# Designing a minibinder against bacterial protein/nucleic acid deglycase 2

Our target was bacterial protein/nucleic acid deglycase 2: MATLQDVNIAILAVDGFEQVELTGPRHRLHEEGARTVLVSARTDPIQGFHHDKPGDRFPVDLTFLQAASEPEVFDALLLPGGVVNADEIRMQPKAQELVRACFDAGKPVAVICHGAWLLISAGVVKGRKMTSWPSLQDDLRNAGVEWVDEEAVVDGVLVSSRKPDDIPAFNEAFIGVLRKAVEGRDRK

We started from this 86-residue minibinder: DLERFMRRFRNYSPEDQEILREFWAAFEELKETGDPEAFLEVLAKYGFDASDFDSPFSNEVRSAQDIYDAIFITFLVLFRQYVRRQ

Here is the predicted structure of the unmutated complex.
């Protein structure tokens, strides 16, 4: 039975995202009945990567500007990694704005691999417990994070993971956090 | 289901809630039949631009689920903007 019916999830990515870190979680979320949209800087398709090689091109559903204008539409965020994607997306002011809006509202955020760079730039990570691609551990610690080397870390509504091998654990952790958020909202 | 969806908008005016009900019915018909006519009629009735739903992609893989998610969420963004501008 679908447990995330009517949950709207924004996936934030630009060129160079790690393709499996988008497609894997998206498929799993769809199995639970959630809706997803791909949000990016422009409406042109974006390039997925398999590590350091180009994968498929992905149509963009909304821009960061559009999504940030109505953040209440979205119930959660999914932030795939990919070095090129993460390095560029962290500089996008409207992506940062959407991230901050979701954190301010206490909405679930799932971030994997290098995706945490955006969270650092948005200024939302201080005091949190997280994991990430290992090369970010000093960045996260310097930003005030308790970094740990685990396949999935849940801290309240924030879910973090390290790499593609962690995707199954990442998915189930995110689903769990989403289910709790839905239960809380439906009661209000 | 419709009742669950509408609870999120219970504080909207009855007029705005009716727009959402018309959208929901037209969207479900689009999903069920593939025929966009009722959906396009709702857009026209309330002055939404159908071109906002014609995404510029031609040679990328896109499932039916992805298309319908994009339509639904795009409408919610535009609808909230519509309500704010009233």
């Amino acid at each position: 039975m679908a447990t995330l019916q009517d949950v709207n999830i924004a996936i934030l990515a630009v060129d160079g995202f790690e393709q499996v870190e988008l497609t894997g979680p998206r498929h799993r979320l769809h199995e639970e009945g959630a809706r997803t949209v791909l949000v990016s800087a422009r409406t042109d398709p974006i390039q997925g990567f398999h590590h350091d090689k180009p994968g498929d091109r992905f149509p963009v559903d909304l821009t960061f500007l559009q999504a940030a204008s109505e953040p209440e539409v979205f119930d959660a965020l999914l932030l795939p990694g990919g070095v090129v994607n993460a390095d560029e997306i962290r500089m996008q002011p409207k992506a940062q704005e959407l991230v901050r809006a979701c954190f301010d509202a206490g909405k679930p955020v799932a971030v994997i691999c290098h995706g945490a760079w955006l969270l650092i730039s948005a200024g939302v990570v201080k005091g949190r417990k997280m994991t990430s691609w290992p090369s970010l551990q000093d960045d996260l610690r310097n930003a005030g994070v308790e970094w740990v080397d685990e396949e999935a870390v849940v801290d309240g509504v924030l879910v973090s993971s390290r790499k593609p091998d962690d995707i199954p654990a990442f998915n189930e952790a995110f689903i769990g956090v989403l289910r709790k958020a839905v239960e809380g909202r439906d009661r209000k | 289901d419709l009742e669950r969806f509408m609870r999120r908008f219970r504080n909207y005016s009855p007029e705005d809630q009716e727009i959402l009900r018309e959208f929901w019915a037209a969207f479900e018909e689009l999903k069920e039949t593939g025929d966009p006519e009722a959906f396009l009629e709702v857009l026209a009735k309330y002055g939404f631009d159908a071109s906002d739903f014609d995404s510029p992609f031609s040679n990328e893989v896109r499932s039916a689920q992805d298309i319908y998610d994009a339509i639904f969420i795009t409408f919610l963004v535009l609808f909230r903007q519509y309500v704010r501008r009233q």

The site combined the target's strand residues N8 and R35 to V37, the helical R26 and H30, a loop around P59 and D61, and an acidic and hydrophobic stretch from E70 to D75. The binder met it mainly through helix 5 and the preceding loop, while helix 1 reached the target's D75 and D186. All structures and outcomes here came from computational prediction, and none was measured.

1. F72H was predicted to be deleterious relative to the starting design, which remained the current lead. In helix 5, the binder's F72 had rested against target R35. Histidine kept that contact and added a hydrogen bond to R35, so the contacts alone did not explain the setback.

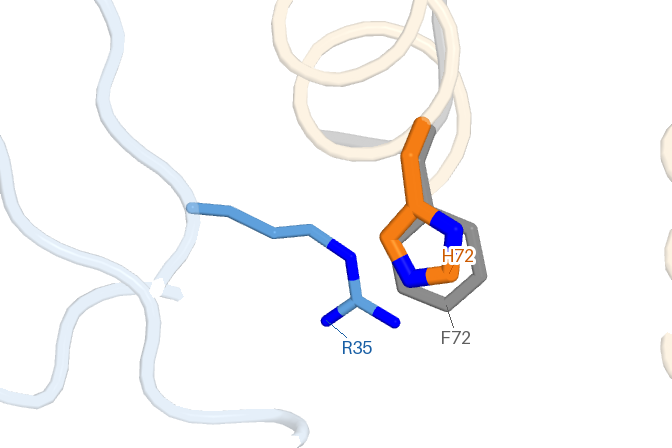
F72H beside target R35, with the old side chain in gray, the new one in orange and the target in blue. Here and below, any dashes link polar atoms that lie close in one sampled model; only those that persist from model to model count as bonds in the text.

2. D1R+T74M came out neutral in the prediction and was not kept. At the binder's N terminus, arginine turned a glancing contact with target D6 into a salt bridge, but approached the positive target R35. In helix 5, methionine settled against target L62, which threonine had only brushed. Gains and costs may have cancelled.

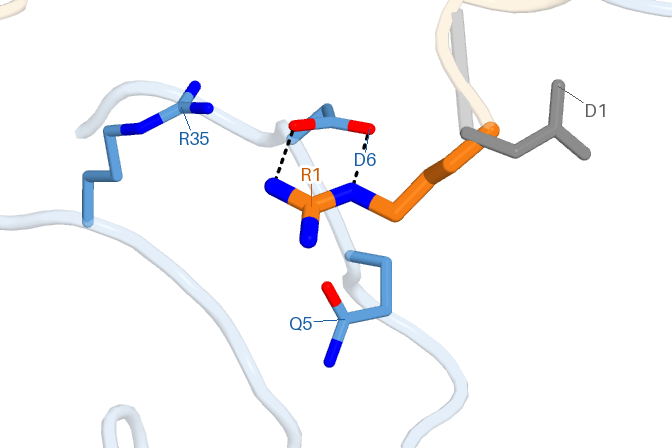
D1R with target Q5, D6 and R35.

3. P56F was predicted to be beneficial, and this mutant became the current lead. The proline, in binder helix 4, had made no lasting contact with the target, and phenylalanine only grazed target D61. Proline lacks the backbone NH that helices use for hydrogen bonding, so removing it may have helped the binder's local structure.

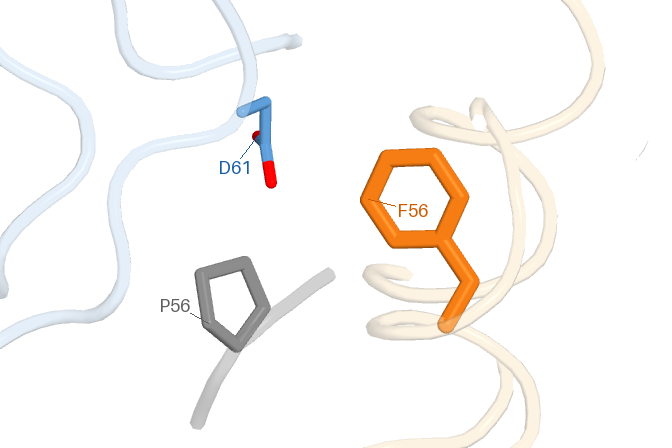
P56F near target D61, with the old binder superimposed on the new pose.

4. For R62V+Q81R, the predicted effect was deleterious. Valine in the binder's loop still leaned on target P59 but gave up the salt bridge to target D61. In helix 5, arginine lost glutamine's hydrogen bond to target S69 and scarcely reached target E70. Binder N59 gained contact with target P59, apparently too little compensation, and either substitution could have been responsible.

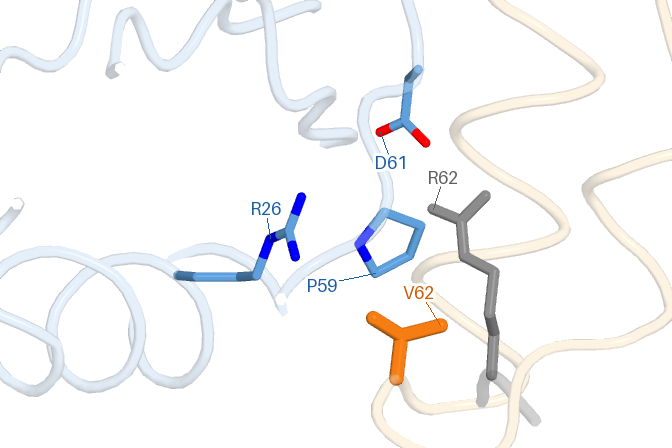
R62V with target R26, P59 and D61.

5. F56I was predicted to be neutral, so phenylalanine stayed. Isoleucine lost even the faint contact with target D61 at no evident cost. That suggested the earlier gain owed more to removing proline than to adding an aromatic ring.

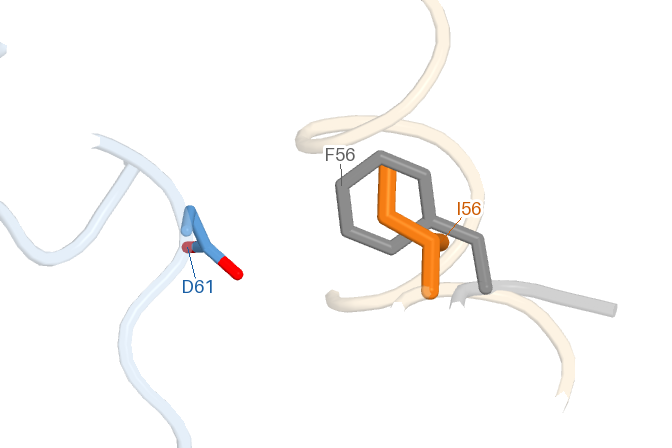
F56I beside target D61.

6. With F72K+I73L, the prediction was strongly deleterious. Both original helix 5 residues had lain against target R35, and I73 also nestled among target N8, V37 and F74. The mutant could not be placed reliably on the target. Lysine might have repelled R35, or leucine might have fitted poorly, but the pair did not separate these possibilities.

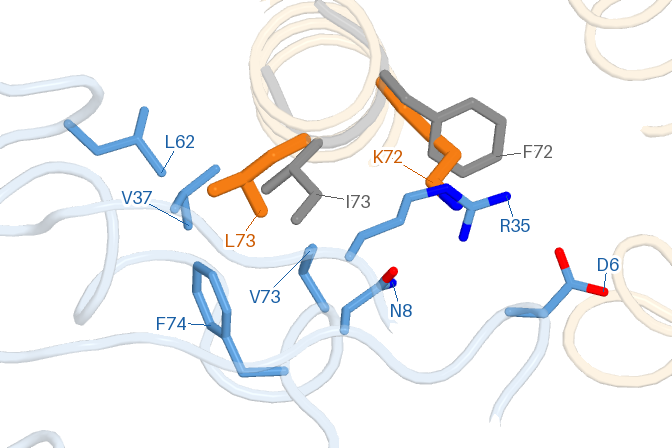
F72K+I73L overlaid on the earlier pose, near target N8, R35, V37 and F74.

7. I73E alone was predicted to be strongly deleterious, and it left no trustworthy bound arrangement. The isoleucine had occupied a largely nonpolar spot beside target V37 and F74. Burying a carboxylate there would probably cost more than the nearby target R35 could repay.

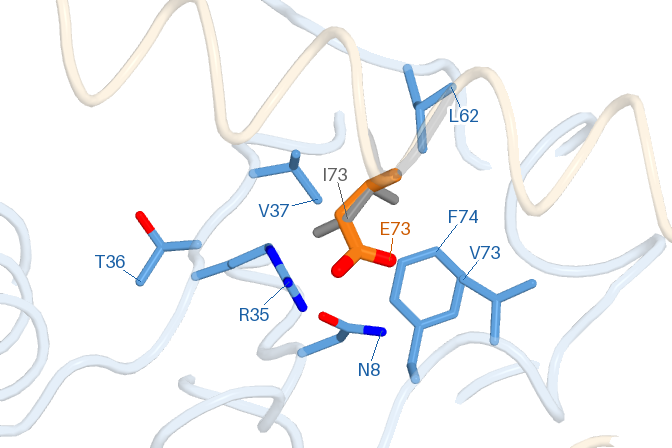
I73E overlaid on the earlier pose, among target N8, R35, V37 and F74.

8. Q65Y+F72E had a strongly deleterious predicted effect. In helix 5, Q65 had lain against target H30 and F72 against target R35. The mutant's placement was too uncertain for us to read new contacts. Glutamate might seem a natural partner for arginine, but it removed a broad packing surface, and tyrosine's bulk could also have been at fault.

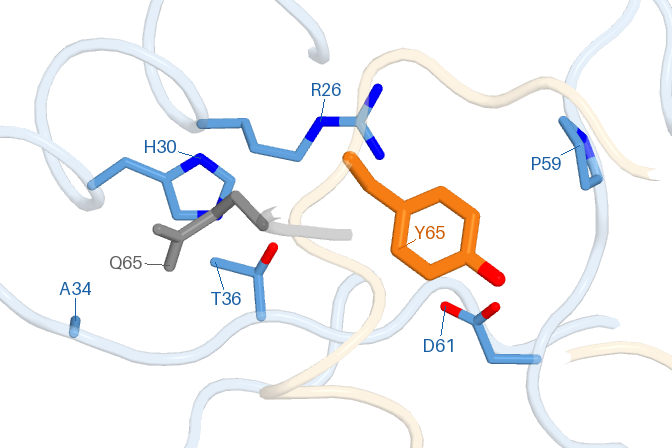
Q65Y overlaid on the earlier pose, near target R26, H30, A34 and T36.

9. I73A+R80Y was predicted to be highly deleterious, with no dependable docking. Alanine removed most of the side chain that had reached target V37 and F74. Further along helix 5, tyrosine removed the charge through which R80 had paired with target E70 and E72. Either loss might have been enough.

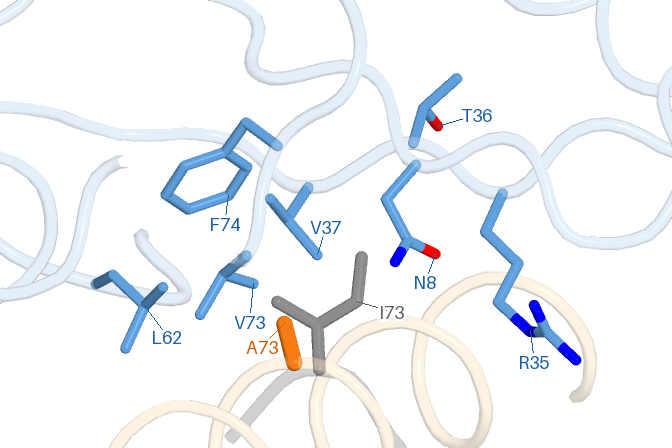
I73A among target N8, R35, V37 and F74.

10. The prediction for V77S was deleterious. This helix 5 valine had touched target E70 and V73, whereas serine reached only E70. Binder I73 also lost its packing against target R35, and binder R80 against target E70 and V73, although binder R62 gained a hydrogen bond to the target's V60 backbone. A small polar residue seemed to loosen the surrounding interface.

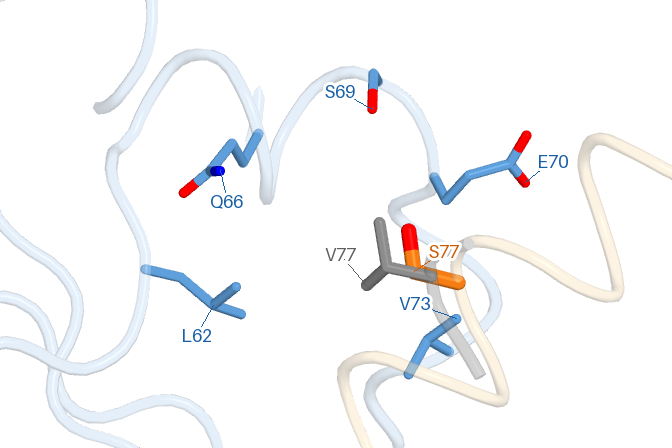
V77S with target L62, Q66, S69, E70 and V73.

11. R7K registered as neutral in the prediction and was set aside. Neither side chain at this helix 1 position held a persistent contact with the target, and the positive charge was preserved.

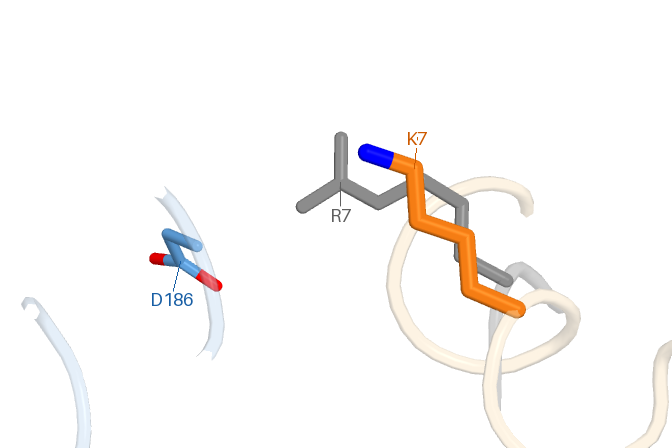
R7K with target D186.

12. F57L+D66Q was predicted to be beneficial, and both substitutions joined P56F in the current lead. Position 57, in helix 4, had no stable target contact before or after. In helix 5, D66 had formed a salt bridge with target R26 in the starting design, but by now only skimmed R26 and H30, and glutamine just brushed R26. Nearby, binder V61 gained contact with target P59, and binder R62 hydrogen-bonded to the target's V60 backbone. The benefit may have come from a better seated loop, though neither substitution could be credited alone.

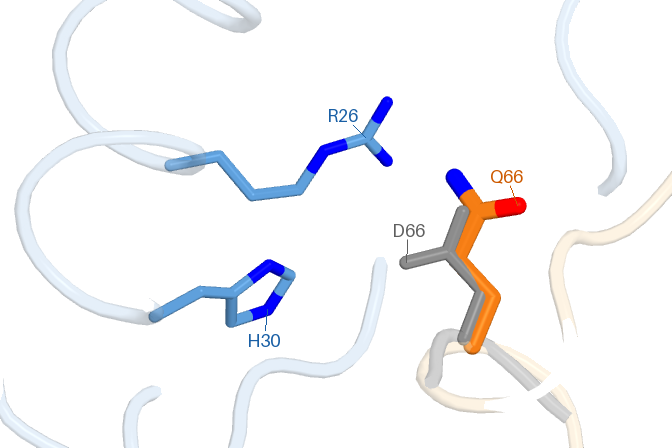
D66Q with target R26 and H30.

13. For D69T+R80K, both in helix 5, the computed effect was strongly deleterious. Threonine stayed against target R35 but lost aspartate's hydrogen bonds to target H30 and the T36 backbone, and binder Q65 slipped off H30. Lysine kept arginine's packing and its salt bridge to target E72, but not the one to E70. Both replacements thus weakened polar networks, and their shares of the damage remained unknown.

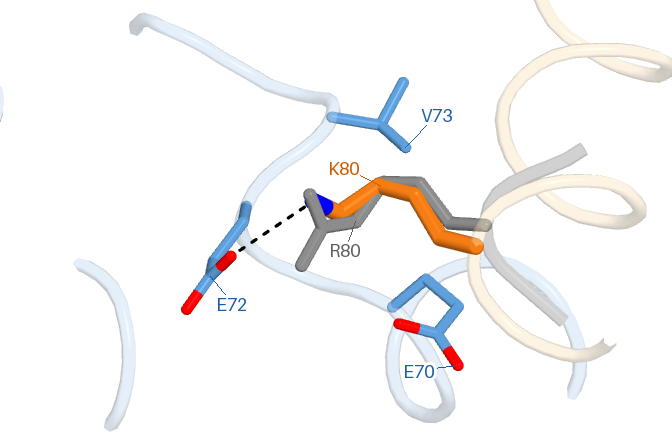
R80K with target E70, E72 and V73.

14. S51T+F72H was predicted to be neutral, leaving the current lead unchanged. Position 51, in helix 4, made no sustained target contact with either residue. Histidine again lay against target R35 and added a hydrogen bond. Its earlier cost may have been offset by S51T or by the substitutions already adopted, but the contacts did not tell us.

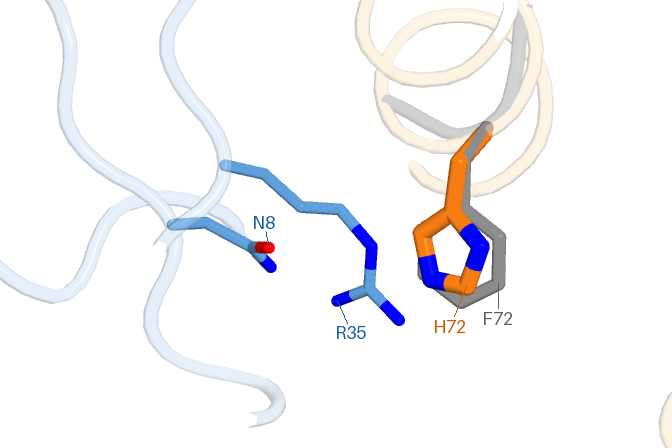
F72H with target N8 and R35.

15. R7P+I73V emerged as strongly deleterious in the prediction. Valine kept the contacts with target N8, V37 and F74 but no longer reached R35. Proline met target D6, whereas arginine had, in this lead, grazed target D186. Binder F5 gained contact with target Q5, while binder R4 lost its salt bridge to D186 and binder R8 its hydrogen bond to the D6 backbone. A distorted helix 1, the smaller valine, or both could have been responsible.

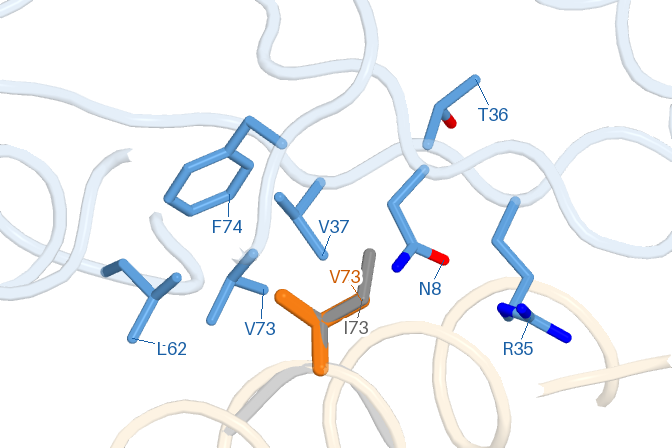
I73V among target N8, R35, V37 and F74.

16. Q66W+V77Y was predicted to be strongly deleterious. Tryptophan pressed against target R26 and H30, tyrosine traded target V73 for L62 and Q66, and binder Q81 gained a hydrogen bond to target E70. However, binder F56, V61 and R62 lost contacts with target D61, P59 and V60, respectively. The large rings may have levered that region away from the target.

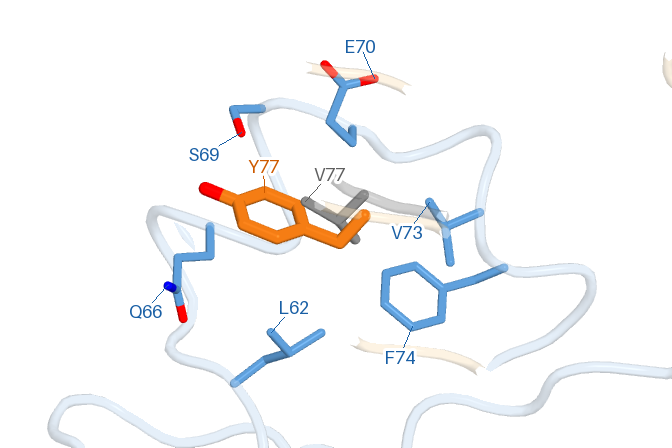
V77Y with target L62, Q66, E70 and V73.

The best design overall carried P56F+F57L+D66Q and was predicted to be far better than the start: DLERFMRRFRNYSPEDQEILREFWAAFEELKETGDPEAFLEVLAKYGFDASDFDSFLSNEVRSAQQIYDAIFITFLVLFRQYVRRQ

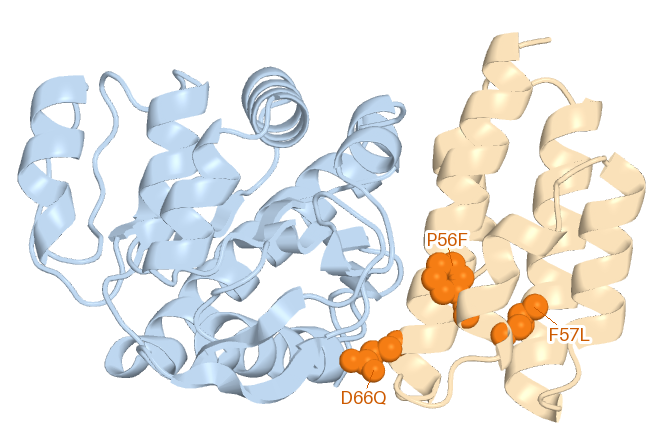
The final complex, with the target in pale blue, the binder in pale orange and P56F+F57L+D66Q as orange spheres.

So what did this target want? The predictions favored a helix with a closely fitted hydrophobic center: binder I73 against target V37 and F74, and a compact, nonpolar V77 against target V73. Binder position 72 suited a ring over target R35, with phenylalanine the safer choice. Around that center, the favored designs kept binder D69 for hydrogen bonds to target H30 and T36, Q81 for target S69, and R62 and R80 for the target's carboxylates, although these were only ever changed in paired substitutions. They also had a hydrophobic residue replacing proline at binder position 56, and L57 together with Q66. The predictions argued against a negative charge at 73, a small polar residue at 77, and bulky aromatics at 66 and 77 together, even when those added local contacts.